Client: Which surface of the target, the flagellar protein FlhE from Halomonas, does this nanobody cover?

The target sequence: MLGYWRYAISILVLALGLSAYAQGASSSWVTQVPGLMVVMSDRASRSEPVRPPAGATTPAAVIERVQWQYQHAPGAALQAWLCHPERCVSLSGMRGETRALSGISATTPLHFQFALNPGQRPVSVKGLQMIVDYQ

The starting nanobody: QVQLVETGGGLVQAGGSLRLSCATSGFDAGFFPSGWYRQAPGKERELVASIGLNGRTKYADSVKGRFTISRDNAKNTISLEMNSLKPDDTAVYYCNIRRGGDPAYSNWGQGTQVTVSS

Modelled complex:
Amino acid sequence: MLGYWRYAISILVLALGLSAYAQGASSSWVTQVPGLMVVMSDRASRSEPVRPPAGATTPAAVIERVQWQYQHAPGAALQAWLCHPERCVSLSGMRGETRALSGISATTPLHFQFALNPGQRPVSVKGLQMIVDYQ
Amino acid sequence: QVQLVETGGGLVQAGGSLRLSCATSGFDAGFFPSGWYRQAPGKERELVASIGLNGRTKYADSVKGRFTISRDNAKNTISLEMNSLKPDDTAVYYCNIRRGGDPAYSNWGQGTQVTVSS
């Protein structure tokens, strides 16, 4: 009899997850990219390109909002940016969202960029993820 | 800290040409979009030309076809070639790295004066 209860919970969780992806008129995509070691203060350490999954967007799609996150050890402080080729956005903290790229093409890859503050030791960043809401 | 030094301004007759140069130091300018700006007396500073990370350029309508922005990453310099200059182009010209963030913390150089006479 315990199997029915666990089965029902699993169905409910899956249904809630599907509903979240179906909300609104706008669509979204999620991409993770590999972590990196940030070693310099006078130039950026650049992530792999954050691209929409194949078939996720149309040529006319434009960014509405970007949610972002990354992780590093407590006590480290970094300069961090979210960059489109035409515009970078300075990032505060290790997670957030921004509309500063609104209206820019959603098909162009984005990057995280990081730099040390002067005098800091190298810092590992991981958990690099973006959620791009587009129209 | 980023430092910016503009050079190449001067007095030139209408129809003439100038090439402005921007030396950047303290950070590699090739990691951010960059731009040239100008400010005439009594006016707000305006973006004149920009160059993106992918090399694409954009221009204000008033300078399209006359001005060319370029970037030399090896020399950490950003240049503005100005042709067919008009008296309305008279201004102090500034370069900057477009890093985003609070404008109050942006570093601007002293700029370089361009004066176009009739």

Consultant: It covers strands carrying the target's Trp81, Cys88 and Gln113, plus loops around Arg43 and Pro85. Numbering is sequential along each chain, not an antibody scheme. All structures and binding outcomes here are in silico predictions, not measurements.

Client: Each design mutates the parent, the best nanobody so far. Is binding impaired by Phe27Ile + Asp28Arg + Phe31Leu + Arg99Phe?

Consultant: Yes, severely, in the prediction, which finds no reliable placement. The parent's Phe27, Asp28 and Phe31, in CDR1, all lie against the target's Arg43, and Arg99 in CDR3 hydrogen-bonds to the target's Gln79. Losing aromatic rings and bringing positive charge near Arg43 could both hurt.

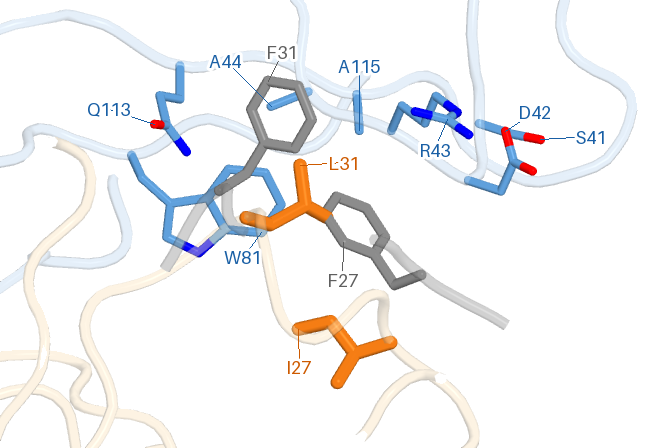
Phe31Leu and Phe27Ile near the target's Arg43, Ala44 and Ala115, with old side chains gray, new ones orange and target residues blue. Here and below, any dashes link polar atoms that lie close in one sampled model; only those that persist from model to model count as bonds in the text.

Client: Is binding preserved with Phe27Ser + Phe31Leu + Phe32Ser + Gly101Tyr?

Consultant: No, predicted binding is greatly reduced, and the pose is uncertain. Phe27 normally reaches the target's Ala115, and Phe32 rests on its Trp81 and Cys88. Small, polar serines probably cannot cover those nonpolar surfaces.

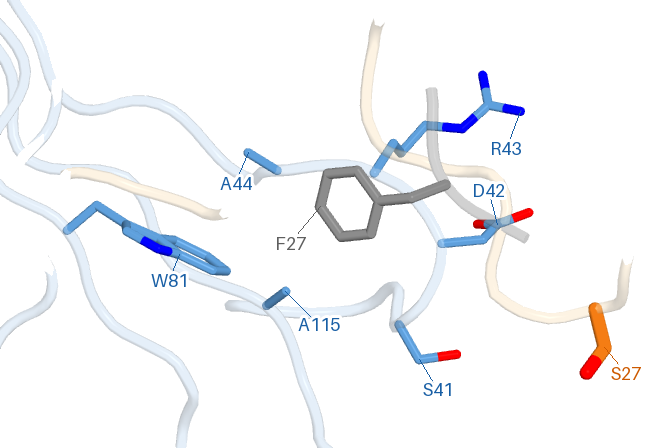
Phe27Ser, overlaid on the parent's pose, near the target's Arg43 and Ala115.

Client: Is Phe27Arg + Phe32Trp + Leu53Gly + Gly100Gln a favourable change?

Consultant: No, it is predicted to be highly unfavourable, with no dependable complex. Arginine replaces a ring beside the target's positive Arg43, while glycine removes the CDR2 side chain resting on its Pro85. Either could contribute, as could the bulkier Trp32 and Gln100.

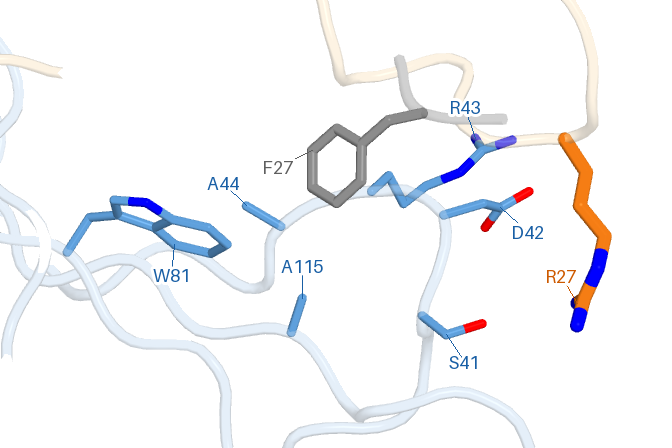
Phe27Arg, overlaid on the parent's pose, near the target's Asp42 and Arg43.

Client: Judge Gly26Arg + Phe31Leu + Phe32Leu + Leu53Phe: does binding drop?

Consultant: Yes, it drops steeply in the model, which cannot settle on a pose. Leucines stay hydrophobic but lack the flat faces offered to the target's Arg43 and Trp81, and Phe53 may crowd its Pro85. No single cause is isolated.

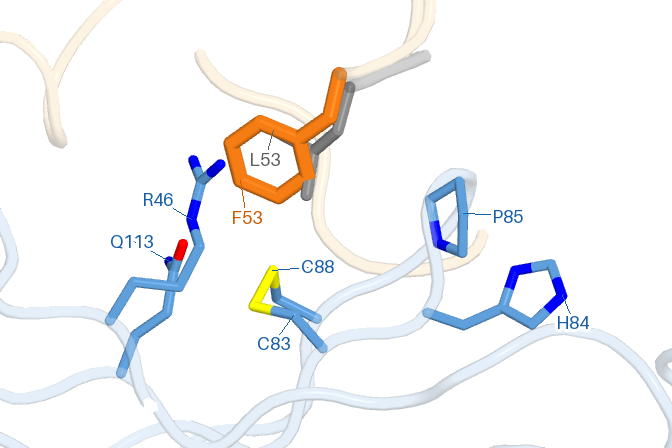
Leu53Phe, overlaid on the parent's pose, near the target's Cys83 and Pro85.

Client: Does Phe31Ser + Arg56Ile + Gly101Asp impair binding?

Consultant: Not at all; predicted binding is greatly enhanced, and this becomes the parent. Where Phe31 leaned on the target's Arg43 and Ala44, serine hydrogen-bonds to Ala44's backbone, keeping its own backbone bond to Gln113. The nanobody's Gly30 gains a backbone bond to the target's Arg46. A small hydroxyl group seems to suit this loop, although Ile56, with no stable contact, and Asp101, which only grazes the target, may share the credit.

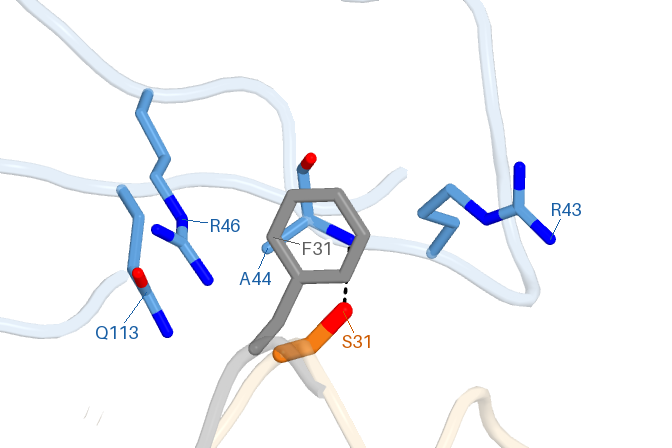
Phe31Ser near the target's Arg43, Ala44, Arg46 and Gln113.

Client: Is binding preserved in the Gly30Ile + Ser31Gly + Arg99Tyr + Asp101Met variant?

Consultant: No, it is predicted to fall sharply, leaving no trustworthy pose. Glycine lacks the hydroxyl that bonds to the target's Ala44. Ile30 may also restrict the backbone near its Arg46, and Tyr99 may fit poorly beside its Trp81.

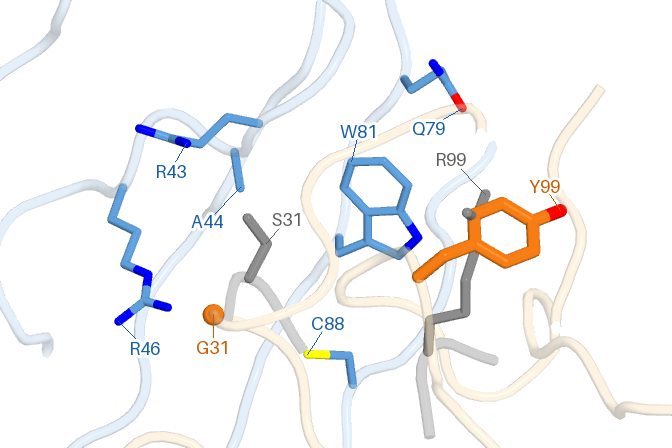
Arg99Tyr and Ser31Gly, overlaid on the parent's pose, with the target's Trp81 and Ala44.

Client: Could you say whether Asp28Arg + Pro33Ser + Gly100Pro is favourable?

Consultant: It is very unfavourable by prediction, and the placement is unreliable. The parent's Gly100 pairs backbone to backbone with the target's Cys88, and proline has no amide hydrogen to donate. Ser33 also gives up the ring nestled against the target's Glu86, Arg87 and Cys88.

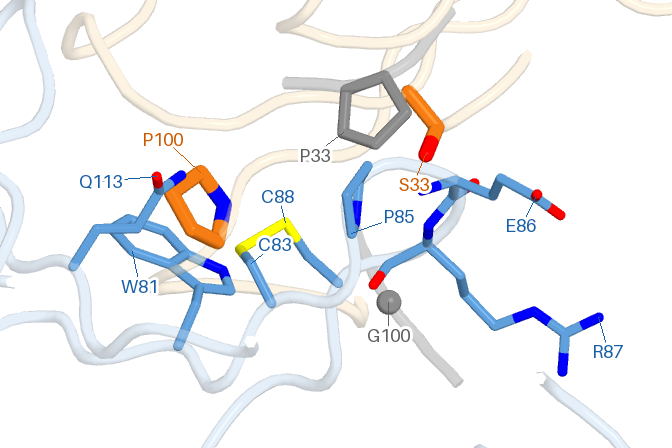
Pro33Ser and Gly100Pro, overlaid on the parent's pose, near the target's Glu86, Arg87 and Cys88.

Client: Does binding drop with Gly26Arg + Phe27Tyr + Ser31Arg + Pro33Asn?

Consultant: Yes, modelled binding plunges, with no clear pose. A long, positive side chain replaces Ser31 near the target's Arg43 and Arg46, which may repel it, and Pro33's contacts are again at risk. That leaves the milder Phe27Tyr impossible to judge separately.

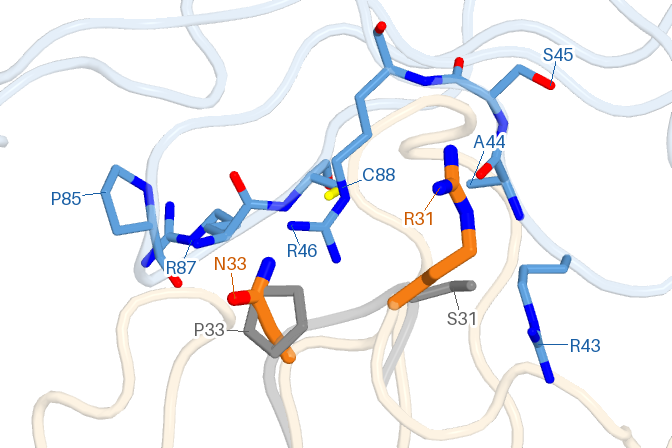
Pro33Asn and Ser31Arg, overlaid on the parent's pose, with the target's Arg43, Arg46 and Arg87.

Client: Is binding impaired by Asp28Arg + Leu53Ile + Arg98Gly + Arg99Ile?

Consultant: Yes, it is predicted to be impaired. Arg28 keeps the backbone bond to the target's Asp42 but puts like charge beside Arg43. Ile53 retains its backbone bond to the target's Pro85 but no longer rests against it. Gly98 loses the pairing with the target's Cys88, and Gly30 its bond to Arg46. These costs seemingly outweigh Ile99's new contacts with the target's Trp81, Cys88 and Val89.

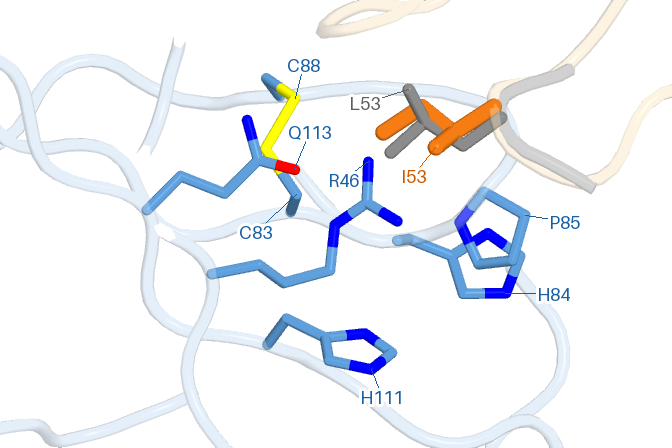
Leu53Ile near the target's Cys83, His84 and Pro85.

Client: Is binding preserved with Gly52Ala + Arg99Ile + Gly100Val?

Consultant: Preserved and improved, the model predicts, so this is the new parent. Gly52 only brushed the target's Pro85, whereas alanine sits against Pro85 and Glu86. Ile99 trades a backbone bond to the target's Trp81 for side-chain contact with Trp81, Cys88 and Ser90. Val100 leans on the target's Arg87 and extends the backbone pairing from Cys88 to Ser90. Arg98 gains a bond to the target's Glu86 backbone, while Gly30 loses its bond to Arg46. Isoleucine and valine favour extended backbones, which plausibly suits pairing with this strand.

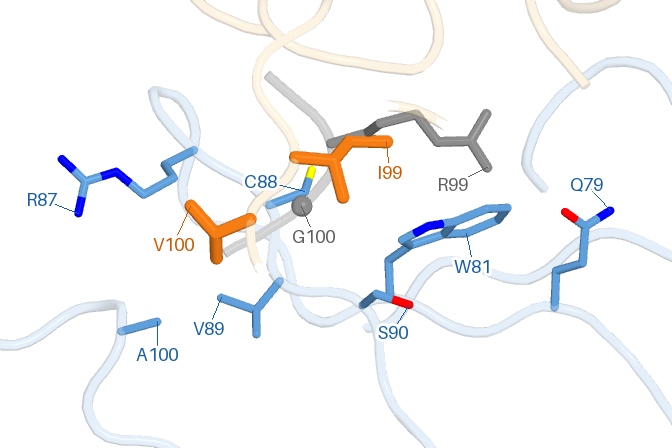
Arg99Ile and Gly100Val beside the target's Trp81, Arg87, Cys88 and Ser90.

Client: Is Ser31Gly + Leu53Gly + Val100Thr a favourable change?

Consultant: No, the prediction is far worse and offers no credible pose. The glycines remove the hydroxyl bonded to the target's Ala44 and the side chain covering its Cys83 and Pro85. Threonine keeps valine's shape but adds polarity beside the target's Arg87; its own effect is unclear.

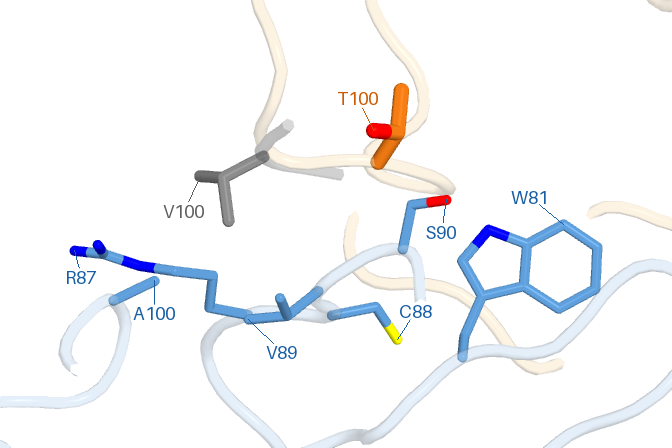
Val100Thr near the target's Arg87, Cys88 and Ser90.

Client: Judge Phe27Asn + Asn54Ile + Arg98Asn + Ile99Trp: does binding drop?

Consultant: Yes, heavily, according to the model, and the pose is unresolved. The parent's Phe27 and Ile99 both contact the target's Trp81. Asparagine may be too small and polar for the first site, and tryptophan too large for the second.

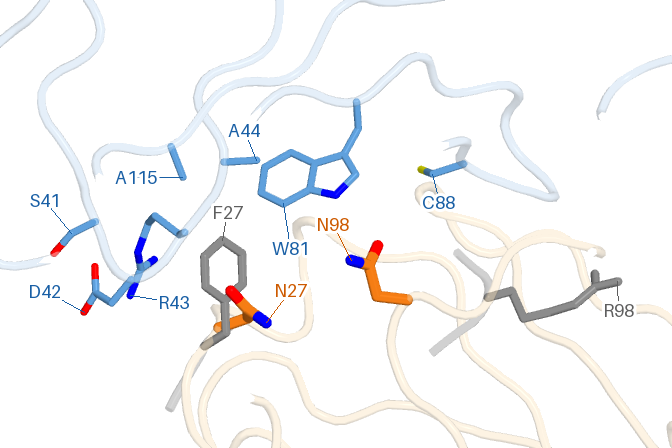
Phe27Asn and Arg98Asn, overlaid on the parent's pose, with the target's Arg43, Trp81 and Cys88.

Client: Does Phe27Ser + Pro33Ser + Asp102Lys impair binding?

Consultant: Yes, predicted binding is badly impaired, without a convincing complex. Both CDR1 rings disappear, and lysine's side chain cannot accept hydrogen bonds as Asp102's can. The parent's bonds from that position to the target's Trp81 and Ser90 would probably be lost.

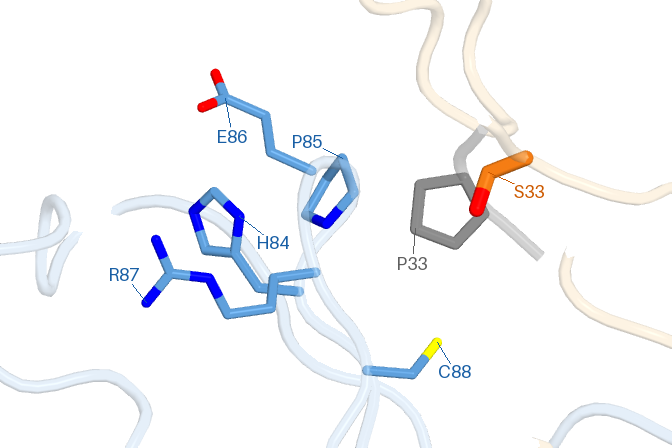
Pro33Ser, overlaid on the parent's pose, near the target's Pro85, Glu86 and Arg87.

Client: Is binding preserved in the Asp28Glu + Gly30Ala + Asn54Gly + Arg98Lys variant?

Consultant: It is predicted to improve, making this the parent. The longer Glu28 forms a salt bridge with the target's Arg43 while keeping the backbone bond to Asp42. Lys98 retains the bonds to the target's Glu86 and Cys88, without Arg98's close approach to the like-charged Arg87. Ala30 and Gly54 make no lasting contact, and Ala52 loses touch with the target's Glu86. Better charge matching is a likely explanation.

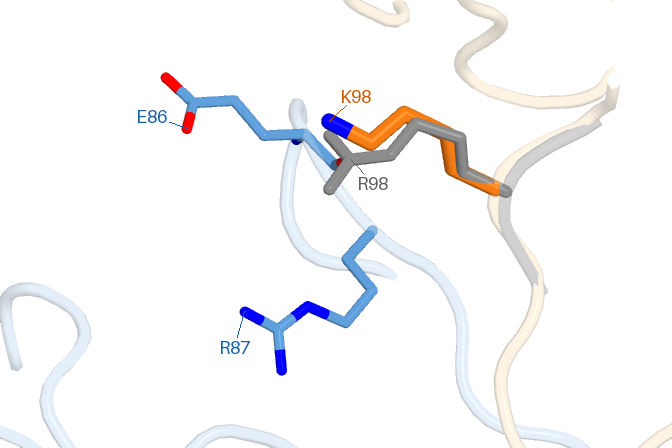
Arg98Lys beside the target's Glu86 and Arg87.

Client: Is Val100Leu + Asp102Asn + Tyr105Glu favourable?

Consultant: No, it is computed to be unfavourable. None of these CDR3 positions keeps a stable contact. Gone are Val100's strand pairing, Asp102's bonds to the target's Trp81 and Ser90, and Tyr105's hold on its Gln79 and Trp81. Ala52 regains contact with the target's Glu86, apparently too little to compensate.

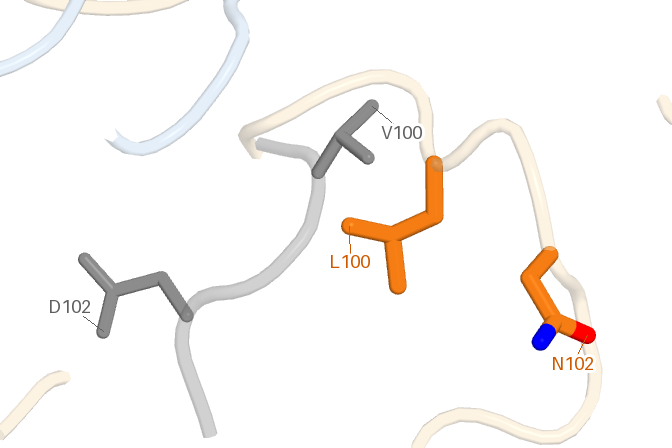
Val100Leu and Asp102Asn, with the parent overlaid on the new pose and no target residue close enough to draw.

Client: Does binding drop with Phe32Val + Lys98Tyr + Ile99Tyr?

Consultant: Yes, predicted binding drops a long way, and no pose is dependable. Phe32 and Ile99 jointly cover the target's Trp81 and Cys88. Valine may leave a gap there, while the tyrosines may crowd the neighbouring strand pairing.

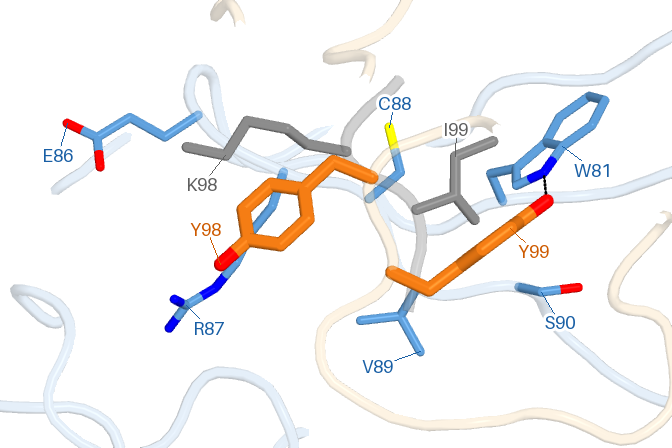
Ile99Tyr and Lys98Tyr near the target's Trp81, Glu86 and Cys88.

Client: Which design is best overall, and what does this target want?

Consultant: The best combines Phe31Ser + Arg56Ile + Gly101Asp, then Gly52Ala + Arg99Ile + Gly100Val, then Asp28Glu + Gly30Ala + Asn54Gly + Arg98Lys. Its interface is confidently modelled, and its predicted binding far exceeds the starting nanobody's.

Its sequence: QVQLVETGGGLVQAGGSLRLSCATSGFEAASFPSGWYRQAPGKERELVASIALGGITKYADSVKGRFTISRDNAKNTISLEMNSLKPDDTAVYYCNIKIVDDPAYSNWGQGTQVTVSS

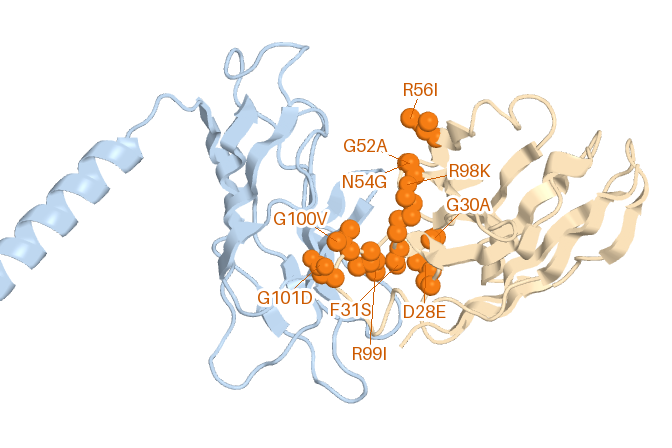
The final complex, with the target pale blue, the nanobody pale orange and side chains that differ from the start as orange spheres.

Consultant: The predictions favour hydrophobic cover for the target's Trp81 and Cys88, supplied by Phe27, Phe32 and Ile99. At the target's Arg43 and Ala44, they favour acidic Glu28 and small, hydrogen-bonding Ser31. Around its Pro85 and Glu86, they favour nonpolar Pro33, Ala52 and Leu53, with Lys58, never mutated, providing a salt bridge. In CDR3, they favour Lys98 and branched Val100 pairing with the target's strand, Asp102 bonding to its Trp81 and Ser90, and Tyr105 against its Gln79.

They disfavour arginine at the nanobody's position 28, aromatic rings at 99, glycine at 31 or 53, and replacing Phe27, Phe32 or Pro33. Because mutations always come in groups, each of these preferences is an inference.